Side-chain changes in a nanobody against a DUF3558 domain protein

The surface covered by this nanobody was a set of strands and neighbouring loops, where charged side chains lay beside hydrophobic ones. It belonged to a DUF3558 domain-containing protein from Pseudonocardiaceae. All structures and binding effects described here were computed, and none was measured.

Target sequence: MLAGVVIAVVAGCSPGETGGDPRPATSEARATSESAEPTESKPSRPKEIKLDGVQPCSTLTTAQQGELKIDEARDRELDVLNNGEPAPTCRFRANGATLFSYNVSLVVGEGIEYWEGGSNLDVDAKTVAGFAAYQYKLSGTSEGYCSYAVDVADKEQVIVQFLPIGEGFTQDQMCQNAAKGAESVLATLQTLK

Starting nanobody: EVQLVESGGGTVQPGGSLRLSCEVSGTIRNIYYAGWDRQAPGKQRELVATIFGNGNTRYADSVKGRFAISRDKDKNTVYLEMNNLKPEDTAVYYCDVFVGLAGSGRQVWSWGQGTQVTVSS

Predicted starting complex, target first:
């Protein structure tokens, strides 16, 4: 077991390999490093909708507002994530026989992954007009609201909240209304962009 | 339920000052938004001033430097100090809040019926 064994190992493999195939896609292990090619879990979007320049109160057409019984729309800014960064928001309100509001907030700088860490919320994965979304609501109560956060672009989301005024809605009704509002908003957004 | 009582409107001369108040009743956990809008006859409603839960404020360009929004957390009251008033400030002013209720955590929009501000010589 002479030094020759060591030398032969090293020398024997180098340039002669040039005749050897170039590397098995060493590229393989190596080029396609597992760590360099992480398993992506981002959902596919039918379309990327960047929210810059979108006016919040233009996210529902007059016809859609009528179908949802909305008769008032007002521009606001709302810290909808409670993180100190207000988002452009439209409050769409129904002032008829049943009182309620939809808030539509246009959030940039934070994607729907934000909701994956909620502790006092029930968060469920959903789809809105083919876009990935989270439905979220308060845990342990049938009161409050129901919201959809829709994945429209990298680090951007549209949040549609349904908020009853007073009583008269079950949690299931609030979430059905929020879903309907989110579908309508997404239908309109796709025509604006 | 959340109720709003607006006060402090009236008639003043150009250059005068008014302080509007909006008292919010109910047990409130968080204020996400509080603001003042105004609407002159025949005009669209205009956002005038906003104060957010973190204390940051924003103003319409037409009032910046003349108006100041603030709140008193102990009294659940939102104020609009209006200084150097001009005829174009004549409008009905509306207080508007988006809050979380204590206990249930329910989020509620609420607004007042408005208070008239008239600036005339």

Residues are numbered sequentially along each chain, not by an antibody scheme. At the start, the binder's D37 formed a salt bridge with target R76, and its D96 paired with target R76 and R91. Binder W109 and W111 also lay against this basic patch. The binder's CDR2 loop covered target E77 and P86, while its CDR3 reached target L78, Y145 and L163. Each variant was built on the best design so far, called the current lead, and compared with it.

1. The first variant was Y32→A + G105→R. Binder Y32, in CDR1, had no steady target contact, and G105, in CDR3, only grazed target L138. With these changes engineered in, the target was predicted to find the binder a looser partner. The variant could not be placed confidently on the target. Arginine may have crowded a spot suited to glycine, or the tyrosine may have supported its own loop.

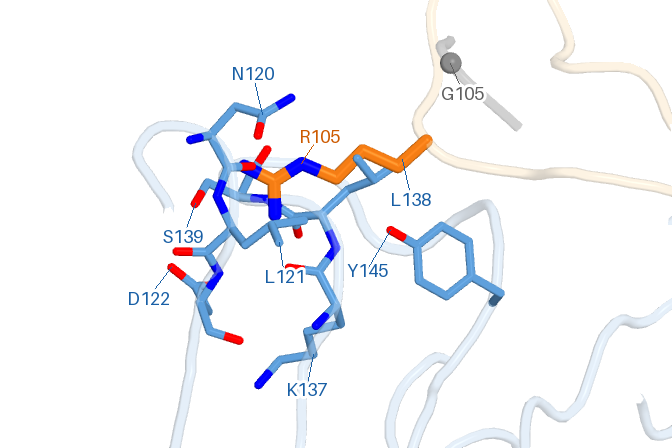
G105→R laid onto the earlier pose near target D122, K137 and L138, with the old side chain gray, the new one orange and target residues blue. In every panel, a dashed line is a polar contact in that particular model; some don't hold up in repeat predictions, and the text doesn't count them.

2. In F52→I + W109→R, the binder's F52 had rested on target E77 and P86. Its W109 had covered target R76, R91 and N103, hydrogen bonding to the last. The predicted effect on binding was unfavorable, and no reliable complex emerged. Arginine at 109 would bring positive charge to an already positive patch, a plausible cost, although the lost ring at 52 could also have mattered.

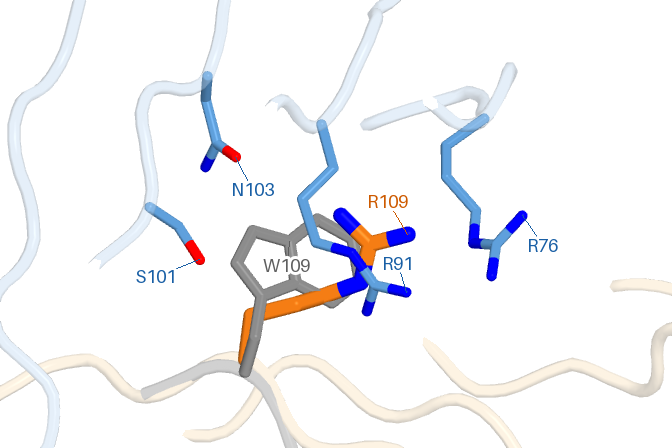
W109→R laid onto the earlier pose, with target R76, R91, S101 and N103.

3. Both changes in R106→L + S110→N fell in CDR3. Binder R106 had lain along target G144 and P164 and hydrogen bonded to the G166 backbone, while S110 had no steady contact. Judged against the current lead, the pair conferred improved predicted binding and was carried forward. The pose shifted, L106 settled against target E143, and binder W109 lost its hydrogen bond to target N103. N110 made no steady contact either, so the contacts did not readily explain the gain.

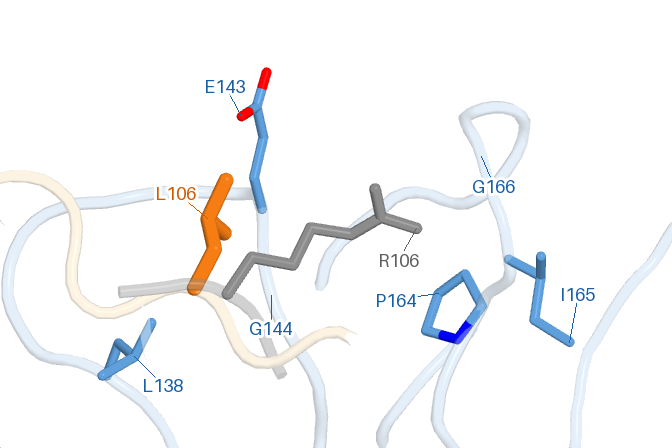
R106→L beside target E143, G144, P164 and G166.

4. Next came N30→D + Y32→Q in CDR1. In the current lead, binder N30 brushed target N82, and Y32 brushed target L78, D79 and N82. For this pair, modelled binding got much worse, and the binder's position became uncertain. An added negative charge in the vicinity of target D79 may have been unwelcome, or CDR1 may have needed the tyrosine ring to hold its shape.

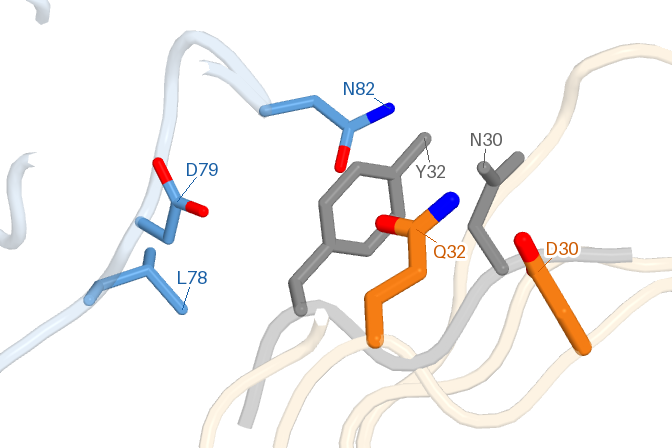
N30→D + Y32→Q laid onto the earlier pose, near target L78, D79 and N82.

5. The variant N30→H + Y32→L + F98→L altered the same lightly touching CDR1 residues along with binder F98, which sat against target L78 and L163. The computed hold on the target was far looser, with no dependable pose. Leucine kept position 98 hydrophobic but may have filled the space between the target leucines less well than a ring. The CDR1 changes could equally have been responsible.

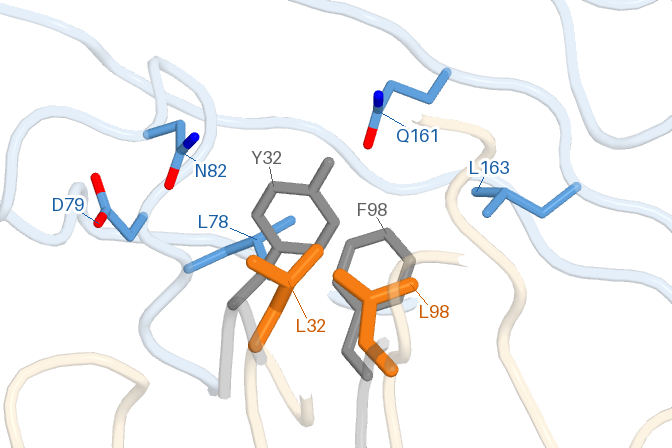
F98→L and Y32→L, with target L78, D79, N82 and L163.

6. F52→W + F98→W enlarged the binder's rings facing target E77 and P86, and target L78 and L163, respectively. So equipped, the binder was expected to be a much looser partner. No convincing arrangement of the complex was found. Both positions remained aromatic, which suggested that at least one site lacked room for tryptophan's larger ring system.

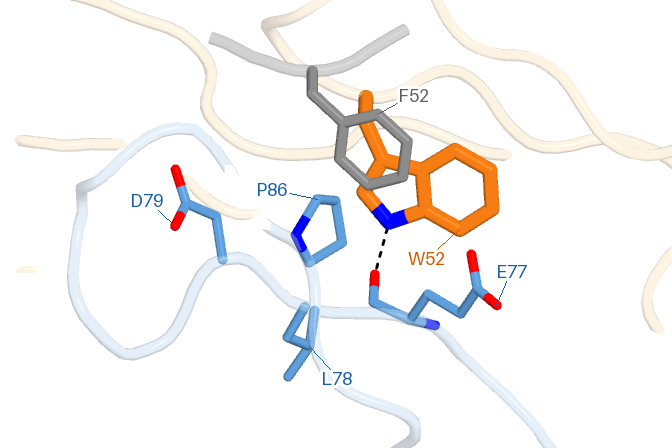
F52→W beside target E77, L78, D79 and P86.

7. F98→Y + S104→F added a hydroxyl to the binder's ring against target L78 and L163, and replaced a CDR3 serine that skimmed target L138. The predicted result was strongly unfavorable, and the docking geometry was left unresolved. Either a partly buried hydroxyl or a bulky group at 104 could have been costly, and this variant could not distinguish them.

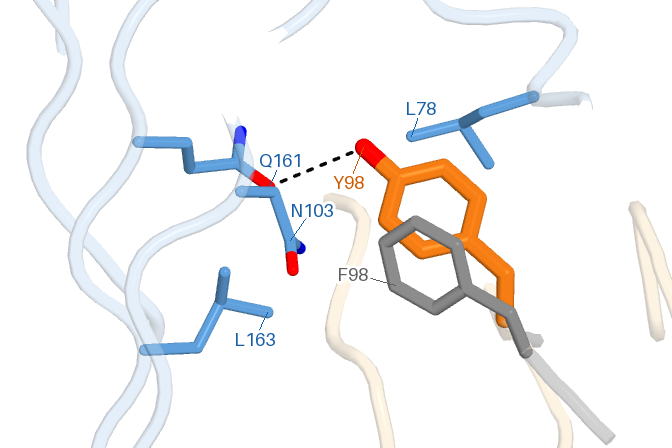
F98→Y among target L78, N103, Q161 and L163.

8. In Y32→V + Y33→F + S104→K, binder Y33 had leaned on target R76. Y32 had only light contact with target L78, D79 and N82, as did S104 with target L138. Relative to the current lead, the set conferred greatly diminished predicted binding and gave no trustworthy pose. This was another setback involving Y32, consistent with a role in shaping CDR1, though it had never been changed alone.

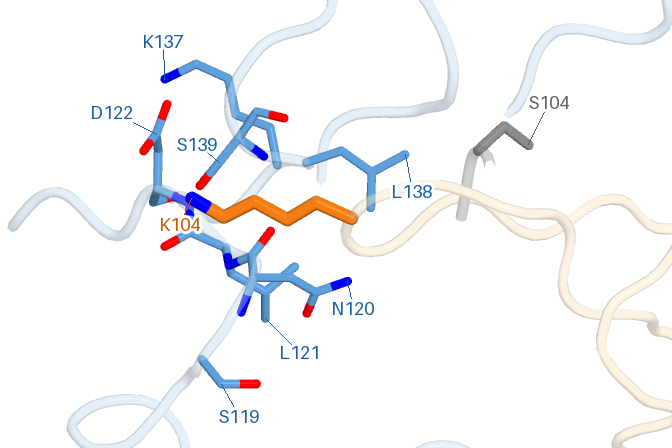
S104→K laid onto the earlier pose, near target D122, K137 and L138.

9. N54→L + F98→Y replaced a CDR2 asparagine that just reached target G84, and again altered the binder's ring against target L78 and L163. Here, predicted binding got better, and the variant became the current lead. In a shifted pose, L54 nestled against target N82 and N83, while Y98 kept both leucine contacts and hydrogen bonded to target Q161. Binder Q107 lost its own bond to Q161, and L106 drew back from target E143. Leucine may have helped by covering more of the target loop. Tyrosine at 98 was evidently tolerable here, which cast suspicion on S104→F in variant 7.

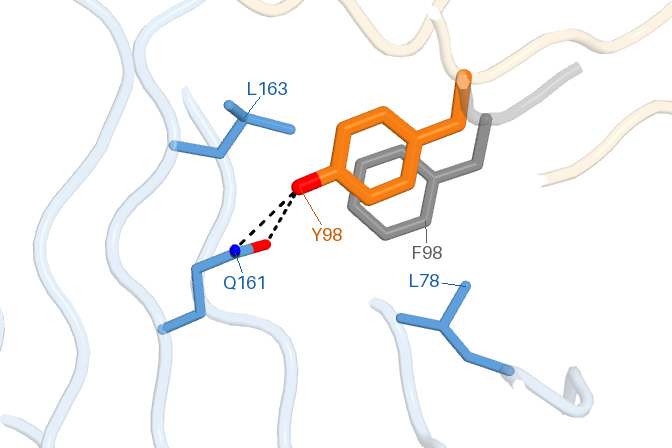
F98→Y with target L78, Q161 and L163.

10. The changes R29→E + L106→P involved a binder CDR1 arginine without steady contact and a CDR3 leucine now only grazing target E143 and G144. Their modelled effect was a looser hold. E29 stayed clear of the target, and P106 retained just a faint touch on G144. So small a change in contacts explained little, but proline may have constrained CDR3, or the charge reversal may have acted at a distance.

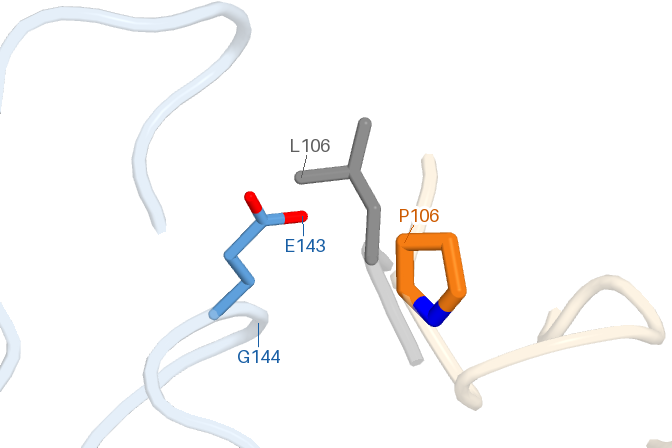
L106→P near target E143 and G144.

11. F52→I + Q107→S removed the binder's ring from target E77 and P86 and shortened a CDR3 glutamine that lay against target Y145. With these built in, the target was predicted to find a far looser partner, and the binder could not be positioned with confidence. Branched isoleucine may have been a poor substitute for a flat ring, and serine may have fallen short of Y145.

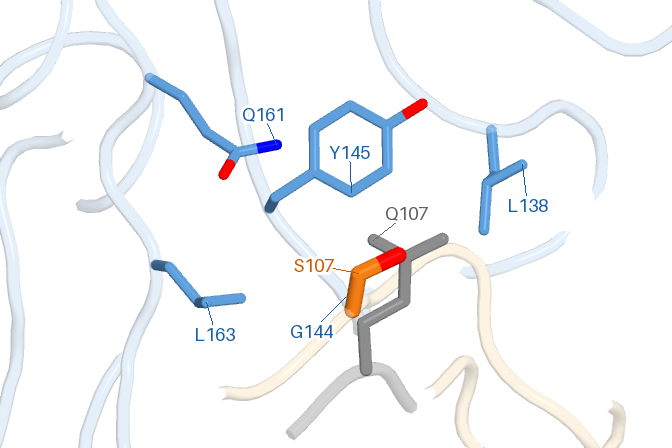
Q107→S laid onto the earlier pose, with target Y145, Q161 and L163.

12. Y33→N + Y98→F + L106→R paired a new CDR1 change with two reversions. Binder Y33 now only skimmed target R76, E77 and L78. Y98 touched target L78 and L163 and bonded to Q161, and L106 grazed target E143 and G144. The prediction was strongly favorable, and this became the current lead. The pose shifted again: N33 hydrogen bonded to the target's E77 backbone and fitted against L78, while F98 kept the leucine contacts without the Q161 bond. R106 lay along target G144 and P164, bonded to the I165 and G166 backbone, and formed a salt bridge with E167. The compact amide may have let the binder seat closer, and the arginine made a richer set of interactions than at the start, but neither was tested alone.

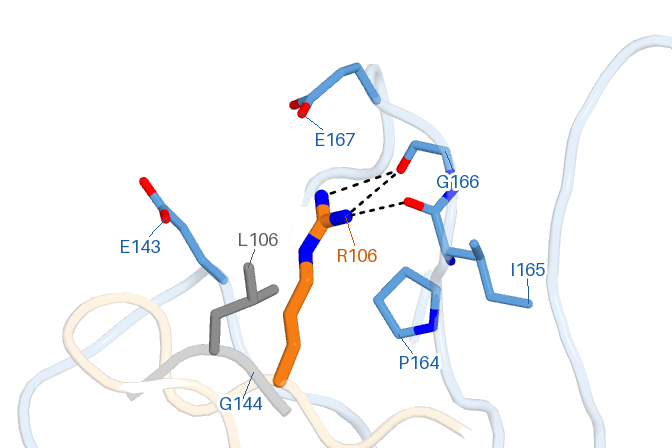
L106→R with target G144, P164, I165, G166 and E167.

13. F52→L + R106→K affected the binder's ring, now spanning target E77, D79 and P86, and its arginine engaging target G144 and the loop from P164 to E167. Against the current lead, the pair conferred sharply diminished computed binding, with no credible pose. Lysine preserved the charge but lacked the flat guanidinium group that can donate hydrogen bonds in several directions. That loss, or the missing ring at 52, could account for the result.

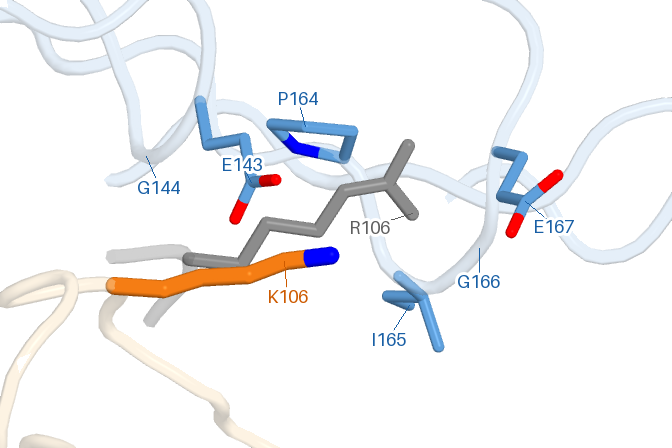
R106→K beside target G144, P164, G166 and E167.

14. L54→N + G100→T restored the binder's original asparagine where leucine met target N82 and N83, and replaced a CDR3 glycine with no steady contact. In this case, predicted binding got much worse. N54 merely brushed target G84, and T100 found no steady partner. Binder F52 lost target D79, S104 lost a backbone hydrogen bond to target T141, and R106 lost target P164. This supported a role for leucine at 54, although threonine may also have distorted CDR3.

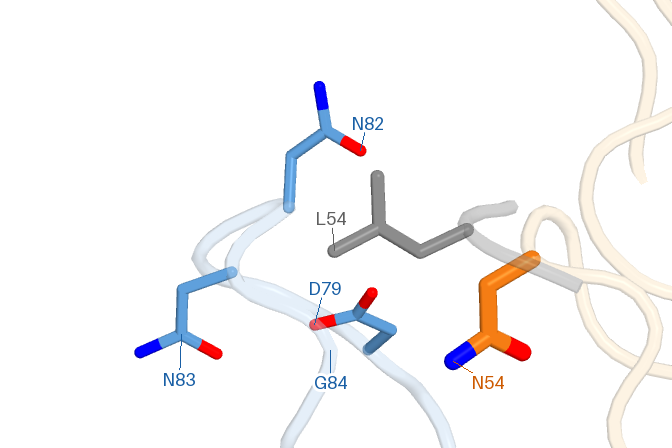
L54→N near target N82, N83 and G84.

15. The set L54→Q + N56→L + S104→K changed the binder's leucine against target N82 and N83, an asparagine lightly touching target G84 and P86, and the serine whose backbone bonded to target T141. The expected hold was far looser. Yet Q54 hydrogen bonded to target N82 and to the backbone of N82 and G84. L56 met target P86, K104 met target E143, and binder N110 bonded to target R93. Meanwhile, binder R106 lost its contacts with target G144, P164 and I165. The new interactions apparently did not repay those surrendered.

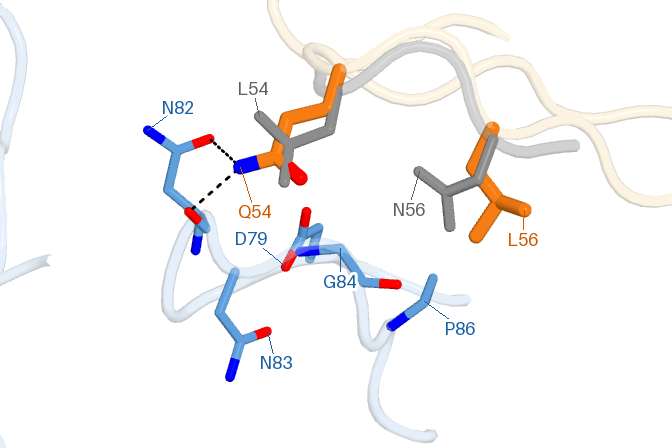
L54→Q + N56→L with target N82, N83, G84 and P86.

16. In R58→K + F98→G + V108→T, binder R58 had formed a salt bridge with target E77, F98 had lain against target L78 and L163, and V108 had grazed target P164. With these changes, the modelled binder was a much looser partner whose placement was unclear. Glycine at 98 would leave the target leucines uncovered, probably the largest cost, so little could be concluded about lysine at 58.

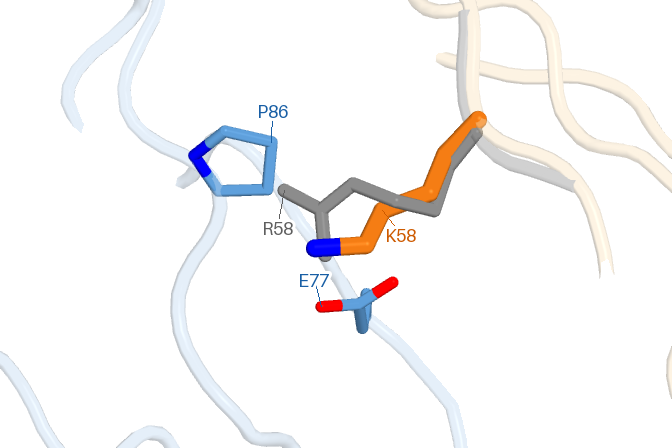
R58→K laid onto the earlier pose, with target E77 and P86.

17. N56→G + R58→P replaced CDR2 residues that had, respectively, brushed target G84 and P86 and paired with target E77. The computed effect was highly unfavorable, and no well-defined complex resulted. Proline could not form the salt bridge and, lacking a backbone NH, may have disrupted the binder's local fold. Glycine could have loosened the loop further.

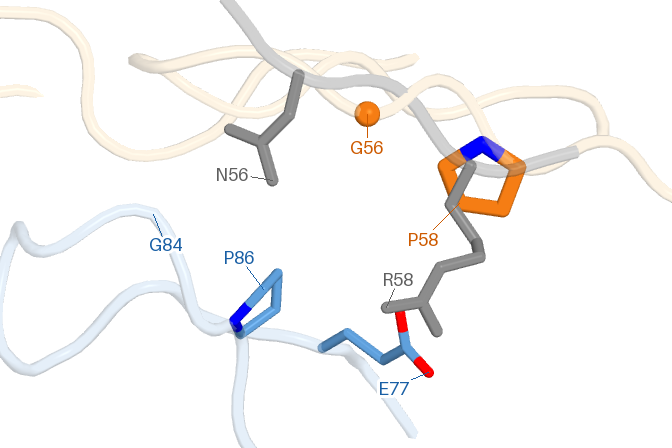
N56→G + R58→P near target E77, G84 and P86.

18. F52→E + R58→L + F98→T replaced the binder's ring over target E77, D79 and P86, its salt-bridge partner for E77, and its ring against target L78 and L163. Compared with the current lead, these conferred greatly diminished predicted binding, again without a reliable pose. A glutamate facing two acidic residues probably added repulsion just as the nearby positive charge and both aromatic contacts were removed.

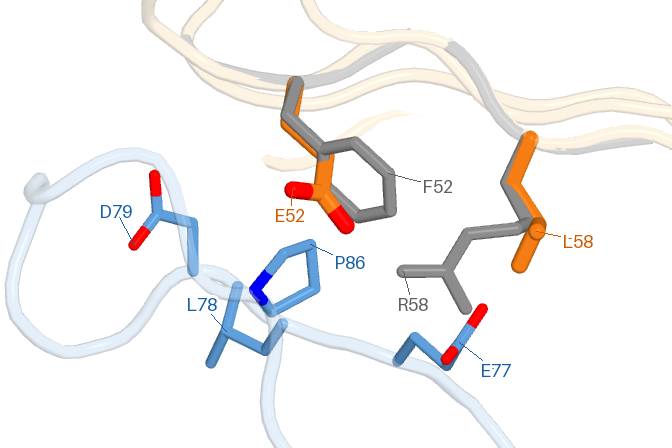
F52→E + R58→L laid onto the earlier pose, with target E77, D79 and P86.

The best design overall was variant 12, which differed from the start by Y33→N + N54→L + S110→N. It was predicted to bind far better than the starting nanobody, with a confidently modelled interface.

Final sequence: EVQLVESGGGTVQPGGSLRLSCEVSGTIRNIYNAGWDRQAPGKQRELVATIFGLGNTRYADSVKGRFAISRDKDKNTVYLEMNNLKPEDTAVYYCDVFVGLAGSGRQVWNWGQGTQVTVSS

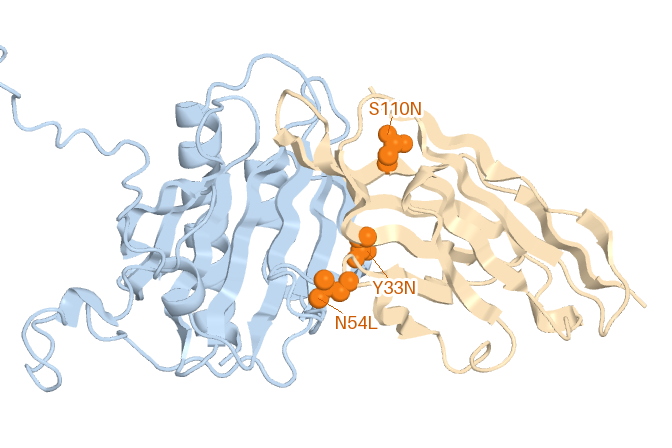
The whole final complex, with the target pale blue, the binder pale orange and side chains that differ from the start as orange spheres.

The predictions favored a binder that matched each part of this surface. Against target R76, R91 and R93, the final design kept aspartates at 37 and 96 and tryptophans at 109 and 111, although only 109 was ever varied. The acidic stretch at target E77 and D79 suited phenylalanine at binder 52 and arginine at 58, with asparagine at 33 bonding to the E77 backbone. Target L78 and L163 favored a single aromatic ring at binder 98, and target N82 and N83 favored leucine at 54 over an amide. In the final pose, the target loop from P164 to E167 suited arginine at binder 106, with glutamine at 107 against target Y145.

The predictions argued against replacing binder F52 or Y32, shrinking or greatly enlarging the ring at 98, adding bulk at 104 or 105, introducing proline at 58 or 106, and placing like charges against either charged patch. Because changes always came in groups, these preferences remained inferences.